# Minibinder variants against copper resistance protein CopC

The target is copper resistance protein CopC from a Betaproteobacteria bacterium.

Target sequence: MDDALRTVFVAGALIAGDAGAADGEFRFSIAAGKFDEHCVKLEAGRAMAYRFDASAPVDFNVHHHRGKDVVYPVKREATRRLAATFRAKATDDYCLMWENKGAATVTVEGRVDRR

Starting binder: SSAAYHYYQRFRYHVERRRSMTRAQPRRLLERFRRFFADLGIDADEFFREFERASDDEVDALLERLERAVEAAA

Predicted structure:
Amino acid sequence: MDDALRTVFVAGALIAGDAGAADGEFRFSIAAGKFDEHCVKLEAGRAMAYRFDASAPVDFNVHHHRGKDVVYPVKREATRRLAATFRAKATDDYCLMWENKGAATVTVEGRVDRR
Amino acid sequence: SSAAYHYYQRFRYHVERRRSMTRAQPRRLLERFRRFFADLGIDADEFFREFERASDDEVDALLERLERAVEAAA
């Protein structure tokens, strides 16, 4: 394999490997008043299955961007756990975001699988 | 138009929320935006170091620089 072939394969593998790097398990420790997020790229018409468990209620959303606007196809308040499938209408990076509005640190653990 | 303007707007979103980020989040943000900076001819590591130490006024100036770079590339 020469460098040009490796470069092309790495780019293709990174997109598929981004599925692996973006897919899989996540675990966040989120202090009071903080947020964290996990983002994946979805092509239009494709979906992600996700689930999480939080040690205390969190505010959760799935968001992506359209120009200056932030679009929130999914919003849940005061949620400890959720399992769902989200289908993208537009090709973009979609972010699962958890906000800790509570007074104590919250652990959020789960996974994402692109379909 | 353009992926550059799209990613500029995404970067601004995070800048607005920078005080509410977890400690681990900034490094992940840098890696997500590395290609965006590279496409603009900006050293991503240097820019992020400036960003991390910047006052609020300096952050505004950094964002204006970034916006001008995006506009020039259009």
């Amino acid at each position: 394999m020469d460098d040009a072939l490796r470069t092309v394969f790495v780019a293709g593998a990174l997109i598929a490997g981004d599925a692996g790097a973006a897919d899989g398990e996540f675990r966040f420790s989120i202090a009071a008043g903080k947020f964290d997020e996990h983002c994946v790229k979805l092509e239009a018409g494709r979906a992600m299955a996700y689930r999480f468990d939080a040690s205390a209620p969190v505010d959760f959303n799935v968001h992506h961007h359209r120009g200056k606007d932030v679009v929130y196809p999914v919003k849940r308040e005061a949620t400890r756990r959720l399992a769902a499938t989200f289908r993208a209408k537009a090709t973009d990076d979609y972010c699962l975001m958890w906000e800790n509005k509570g007074a104590a640190t919250v652990t959020v653990e789960g996974r994402v699988d692109r379909r | 138009s353009s992926a550059a303007y799209h990613y500029y707007q995404r970067f601004r979103y995070h800048v607005e929320r920078r005080r509410s980020m977890t400690r681990a989040q900034p490094r992940r943000l840098l890696e997500r935006f590395r290609r965006f900076f590279a496409d603009l001819g900006i050293d991503a590591d240097e820019f992020f170091r400036e960003f991390e130490r910047a006052s609020d006024d300096e952050v505004d100036a950094l964002l204006e620089r970034l916006e001008r770079a995006v506009e020039a590339a259009a």

All structures and effects on binding here are model predictions, and none was tested in the laboratory.

## 1. Positions 13, 19 and 25

Y13R, R19K and Q25Y sharply underperformed in silico against the starting design, which remained the template for further mutations. In helix 1, binder Tyr13 had packed against target His63, His65 and Val70 and hydrogen-bonded to Tyr72, while Arg19's backbone bonded to target Lys34. In helix 2, Gln25 had bonded to target Phe35's backbone. No reliable pose emerged, and no single mutation could be blamed.

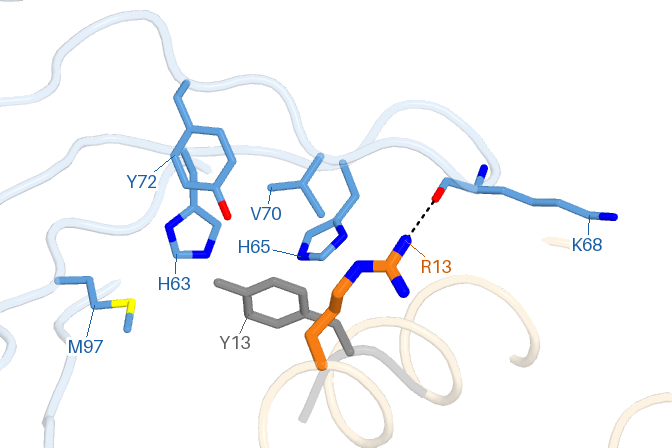
Y13R beside target His63, His65, Val70 and Tyr72, with the old side chain gray, the new one orange and target residues blue. Throughout, dashed lines are the polar contacts of just the one model drawn; the text follows the consensus of the predictions, so the two can differ.

## 2. Positions 10, 13 and 21

R10Q, Y13W and M21R were computed to be highly unfavorable, leaving the binding mode uncertain. Glutamine could not keep binder Arg10's salt bridge to target Asp92, and arginine put a charge where loop residue Met21 had touched target Phe35. Either might have hurt, as might the larger ring at 13.

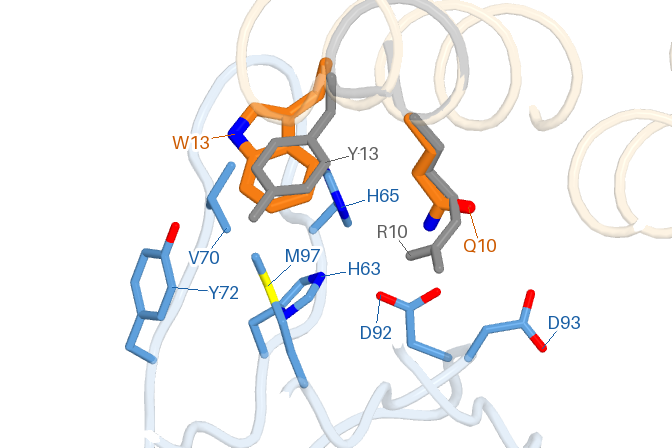
Y13W and R10Q, overlaid on the earlier pose, near target His63, His65, Asp92 and Asp93.

## 3. Position 13

Y13W alone strengthened the modelled interaction and became the template. Binder Trp13 lost the hydrogen bond to target Tyr72 but still lay against His63, His65 and Val70. Its broader ring probably covered this patch better. The previous variant's setback therefore likely involved R10Q, M21R or both.

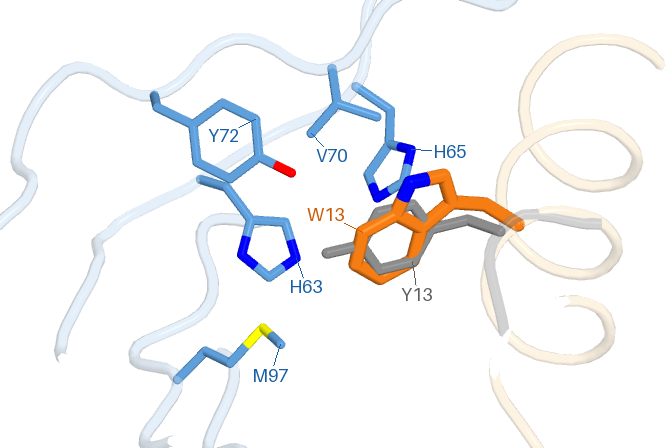
Y13W among target His63, His65, Val70, Tyr72 and Met97.

## 4. Position 9

Q9N made no appreciable difference to the calculation and was not kept. Like Gln9, the shorter Asn9 in binder helix 1 rested against target loop residues Gly67 and Lys68. It added a hydrogen bond to Gly67's backbone, without evident benefit.

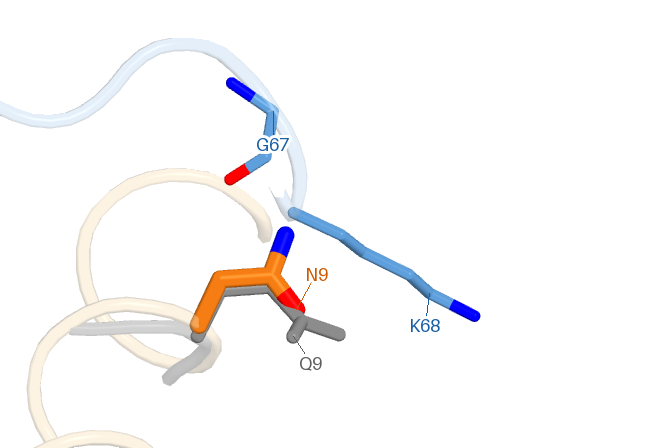
Q9N next to target Gly67 and Lys68.

## 5. Positions 13, 20 and 21

W13H, S20D and M21Q were predicted to destabilize the complex severely, and the model could not place the binder with confidence. Histidine offered less surface to the target's His63 patch. Binder Ser20 had paired backbone to backbone with target Phe35, and both it and Met21 had packed against that residue, where more polar replacements may have fitted poorly.

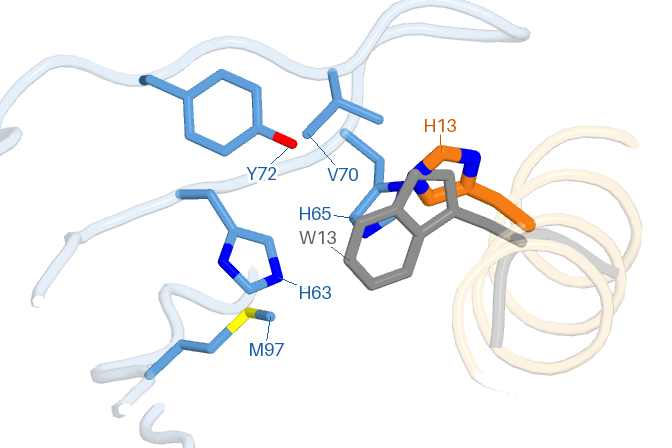
W13H, overlaid on the earlier pose, near target His63, His65 and Val70.

## 6. Position 28

With R28V, the modelled interaction became far weaker. Binder Arg28, in helix 2, had lain against target Phe28 and formed a salt bridge with Asp36. Valine has neither the reach nor the charge for this, a plausible reason why this mutation alone left no dependable pose.

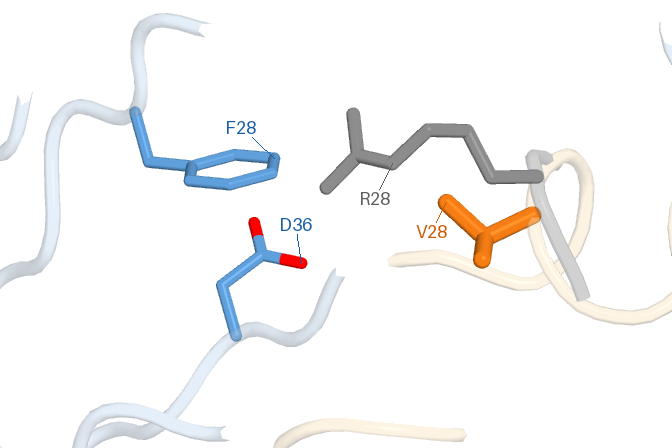
R28V, overlaid on the earlier pose, with target Phe28 and Asp36.

## 7. Positions 25, 32 and 34

The calculation strongly disfavored Q25E, R32N and R34E, and found no convincing arrangement. Binder Arg32 had formed a salt bridge with target Glu37 and touched Cys39, whereas Arg34 had no lasting contact. Together the mutations made helix 2 more negative, probably a poor match for target Asp36 and Glu37.

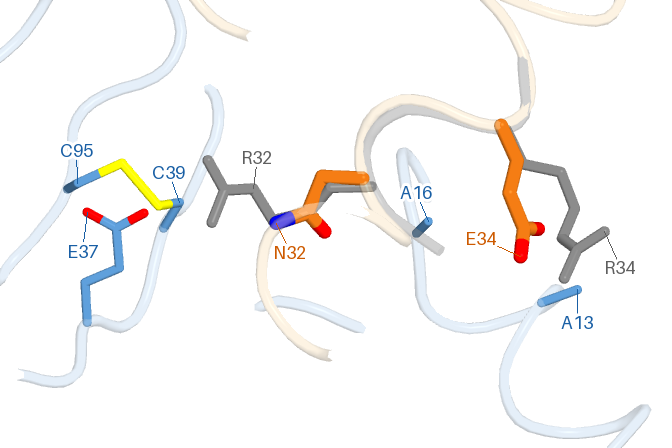
R32N and R34E, overlaid on the earlier pose, with target Glu37, Cys39 and Cys95.

## 8. Positions 20, 21 and 25

S20F, M21Y and Q25Y greatly underperformed the template in silico. All the original binder residues had packed around target Phe35. Aromatic rings can pair well with phenylalanine, but these may have crowded the nearby backbone hydrogen bonds. With the pose unresolved, that remained conjecture.

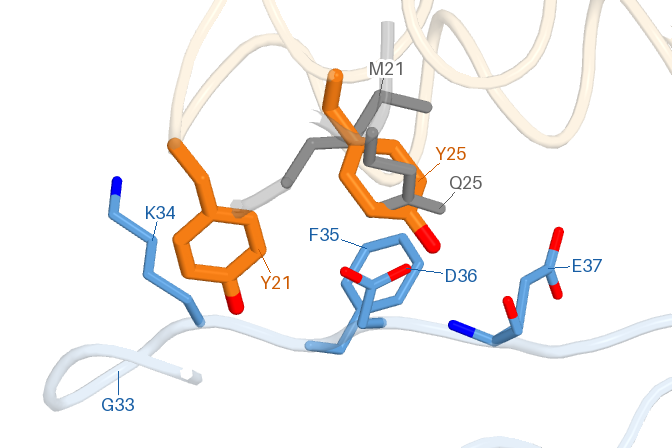
Q25Y and M21Y, overlaid on the earlier pose, around target Lys34, Phe35 and Asp36.

## 9. Positions 17, 19 and 20

R17L, R19N and S20A made predicted binding much weaker, with no trustworthy pose. At the end of binder helix 1, Arg17 and Ser20 had touched target Phe35. The hydrogen bonds from Arg19 and Ser20 used backbone atoms that the replacements also had, so the contacts did not readily explain the loss.

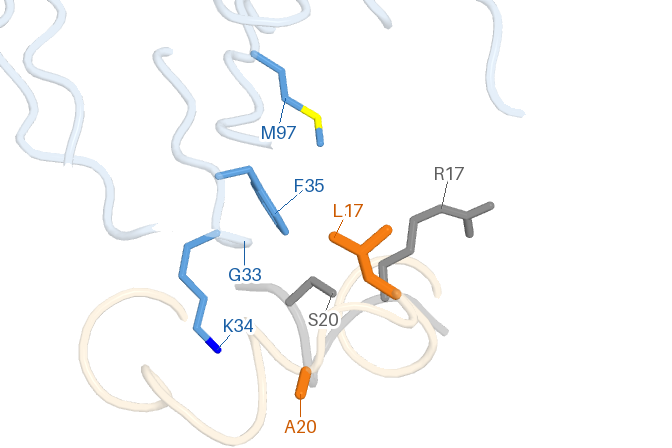
R17L and S20A near target Lys34, Phe35 and Met97.

## 10. Positions 17, 20 and 28

R17K, S20D and R28K proved very unfavorable in the computation, which settled on no clear docking. The lysines preserved charge but lacked arginine's flat guanidinium group, which may have suited target Phe35, Phe28 and Asp36. Binder Asp20 also put an acid at the Phe35 contact, so the lysines could not be judged separately.

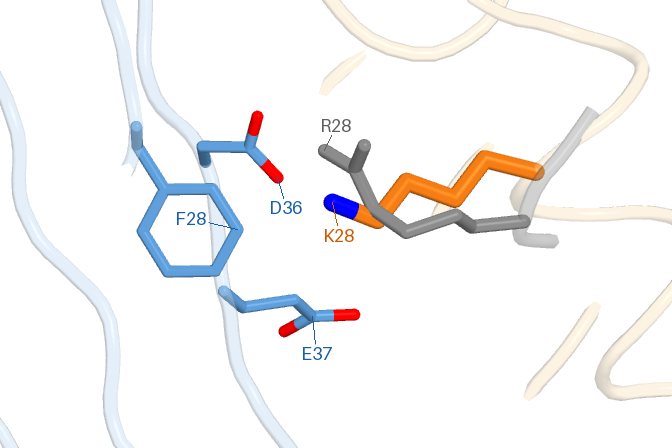
R28K, overlaid on the earlier pose, beside target Phe28, Asp36 and Glu37.

## 11. Positions 25, 28 and 31

Q25R, R28D and E31K were heavily disfavored by the calculation, and the binder's position became uncertain. Binder Asp28 replaced the salt-bridge partner of target Asp36 with a like charge, a likely liability. Arg25 also replaced the glutamine bonded to target Phe35, while Glu31 had no persistent contact to lose.

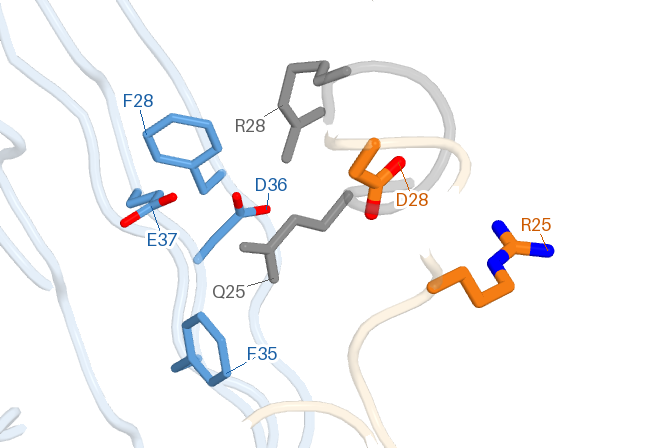
Q25R and R28D, overlaid on the earlier pose, near target Phe28, Phe35 and Asp36.

## 12. Position 31

E31R left the modelled interaction essentially unchanged, and the template kept Glu31. Neither side chain at this helix 2 position engaged the target consistently, which probably explained why a charge reversal was tolerated.

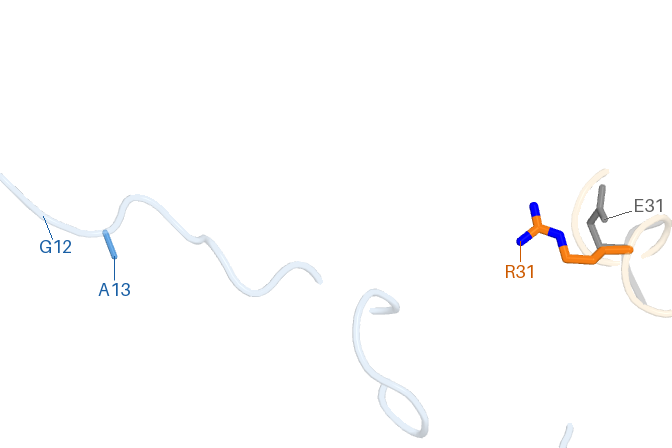
E31R with target Gly12 and Ala13.

## 13. Position 7

Y7R was predicted to destabilize the complex markedly, leaving no credible pose. Binder Tyr7, in helix 1, had only grazed target Asp93, so its contacts did not account for the result. A role in supporting the binder's own fold was possible but unproven.

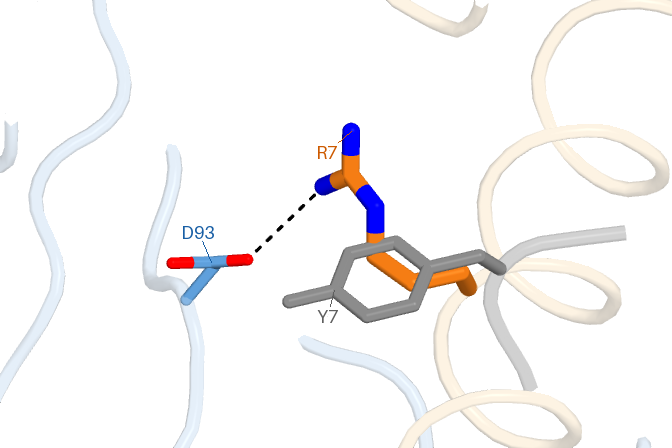
Y7R beside target Asp93.

## 14. Position 21

M21E fell far below the template in silico and could not be docked reliably. Binder Met21 had offered target Phe35 a flexible, nonpolar surface. Glutamate brought a charge to that contact, close to target Asp36 and Glu37, so lost packing and repulsion may both have contributed.

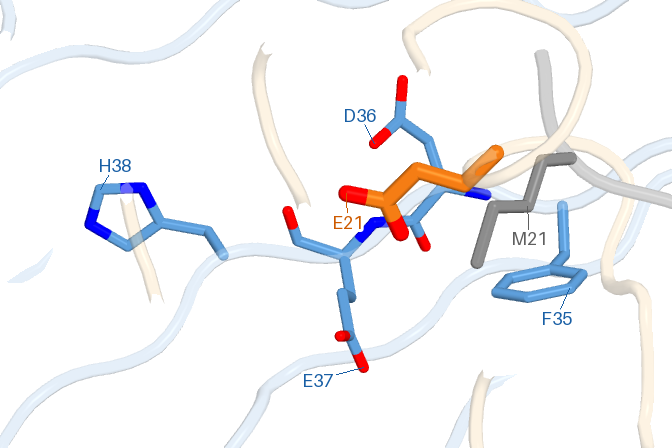
M21E, overlaid on the earlier pose, near target Phe35, Asp36 and Glu37.

## 15. Positions 9, 19 and 31

For Q9L, R19L and E31S, the modelled interaction weakened drastically and the pose was lost. Binder Leu9 removed a polar group beside target Gly67 and Lys68, and Leu19 removed a charge from the residue whose backbone bonded to target Lys34. Position 31 had already tolerated a change, making the leucines likelier causes, though neither was isolated.

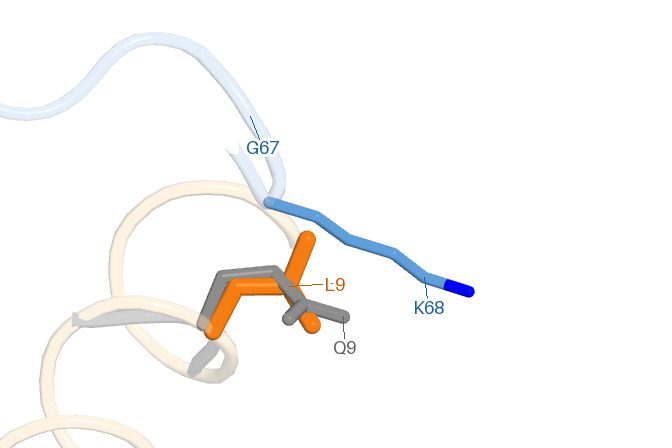
Q9L, overlaid on the earlier pose, against target Gly67 and Lys68.

## 16. Positions 5, 20 and 28

Y5P, S20G and R28F were computed to be deeply unfavorable, with no well-defined complex. Binder Tyr5 had only brushed target Lys68, but proline and glycine could each have loosened helix 1. Phenylalanine at 28 might still have packed against target Phe28, yet could not form the salt bridge to Asp36.

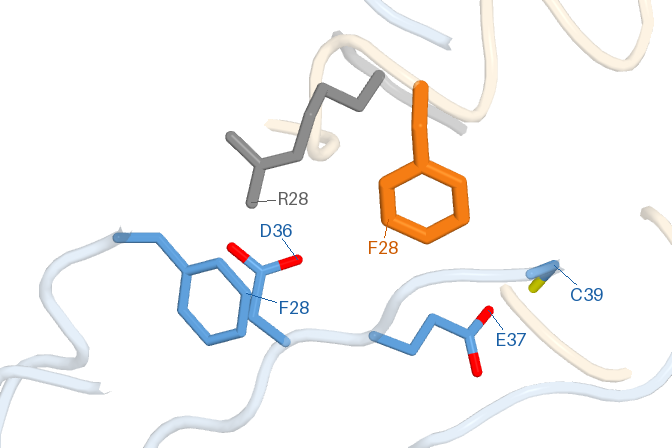
R28F near target Phe28, Asp36 and Glu37.

## 17. Positions 13, 17 and 22

W13Y, R17S and T22S were strongly disfavored by the calculation, and the pose shifted. Binder Tyr13 touched target His65 and Val70 but missed His63, while Ser17 still met Phe35. In the loop, Ser22 kept Thr22's hydrogen bonds to target Phe35 and Asp36 and added another to Phe35's backbone, but lost the Ile30 contact, perhaps for want of a methyl group.

Binder Gln25 left target Phe35 and bonded instead to Asp36 and the Glu37 backbone. The new hydrogen bonds apparently did not make up for the lost packing.

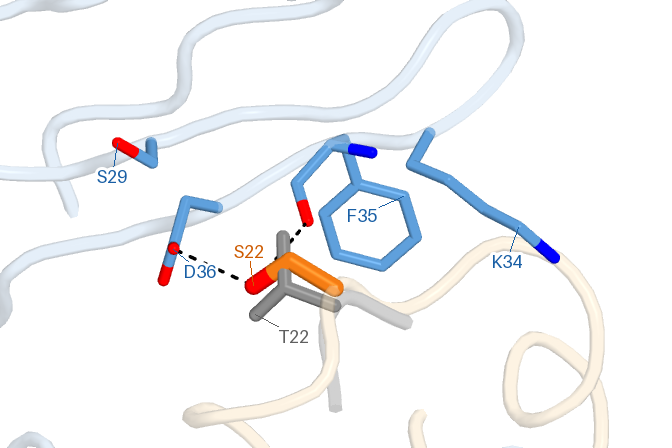
T22S, with the old binder overlaid on the new pose, near target Lys34, Phe35 and Asp36.

## 18. Positions 9, 24 and 51

Q9N, A24S and F51I outperformed the template in silico and were all kept. Binder Asn9 again bonded to target Gly67's backbone. Ser24, in helix 2, gained a marginal contact with target Asp36, and position 51, in helix 3, made no steady target contact before or after. Since Q9N alone had been neutral, the gain probably involved the other mutations or the combination, but the contacts did not settle how.

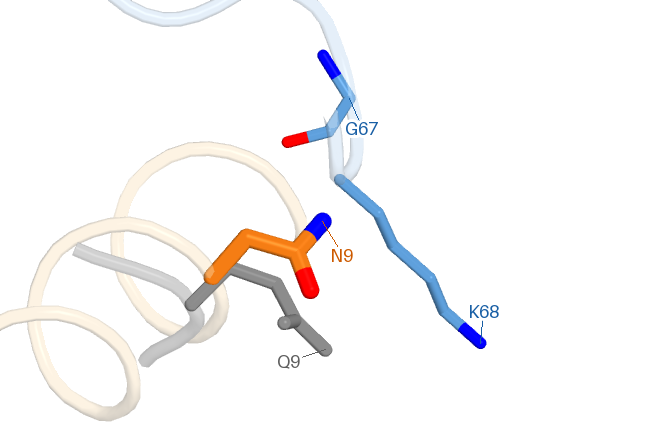
Q9N beside target Gly67 and Lys68.

## Final design

The last variant was the best overall. It carried Q9N, Y13W, A24S and F51I, outperformed the starting design in silico and had a confidently predicted interface.

Final binder: SSAAYHYYNRFRWHVERRRSMTRSQPRRLLERFRRFFADLGIDADEFFREIERASDDEVDALLERLERAVEAAA

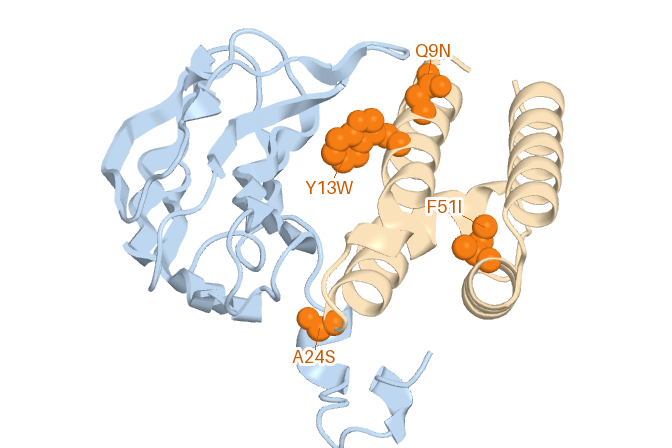
The final complex, with the target pale blue, the binder pale orange and side chains that differ from the start as orange spheres.

## What the predictions favored against CopC

The predictions favored a broad aromatic at binder position 13, with tryptophan covering target His63, His65, Val70 and, in the final model, Met97. They also favored keeping Arg17, Ser20, Met21, Thr22 and Gln25 around target Phe35, where packing accompanied backbone hydrogen bonds. Only Met21 of this group was tested alone.

Around the target's acids, the favored designs paired binder Arg10 with Asp92, Arg28 with Asp36 and Arg32 with Glu37, with the most direct evidence for Arg28. Binder His6 and His14 added hydrogen bonds to Asp92 and Glu37 but were never varied. Either glutamine or asparagine suited position 9, beside the target's Gly67 loop.

The calculations argued against putting acids near target Asp36 and Glu37, shortening binder Arg28, or adding several bulky rings around target Phe35. They also warned against treating a light contact as dispensable: binder position 31 tolerated a charge reversal, but replacing Tyr7 with arginine was very costly to predicted binding.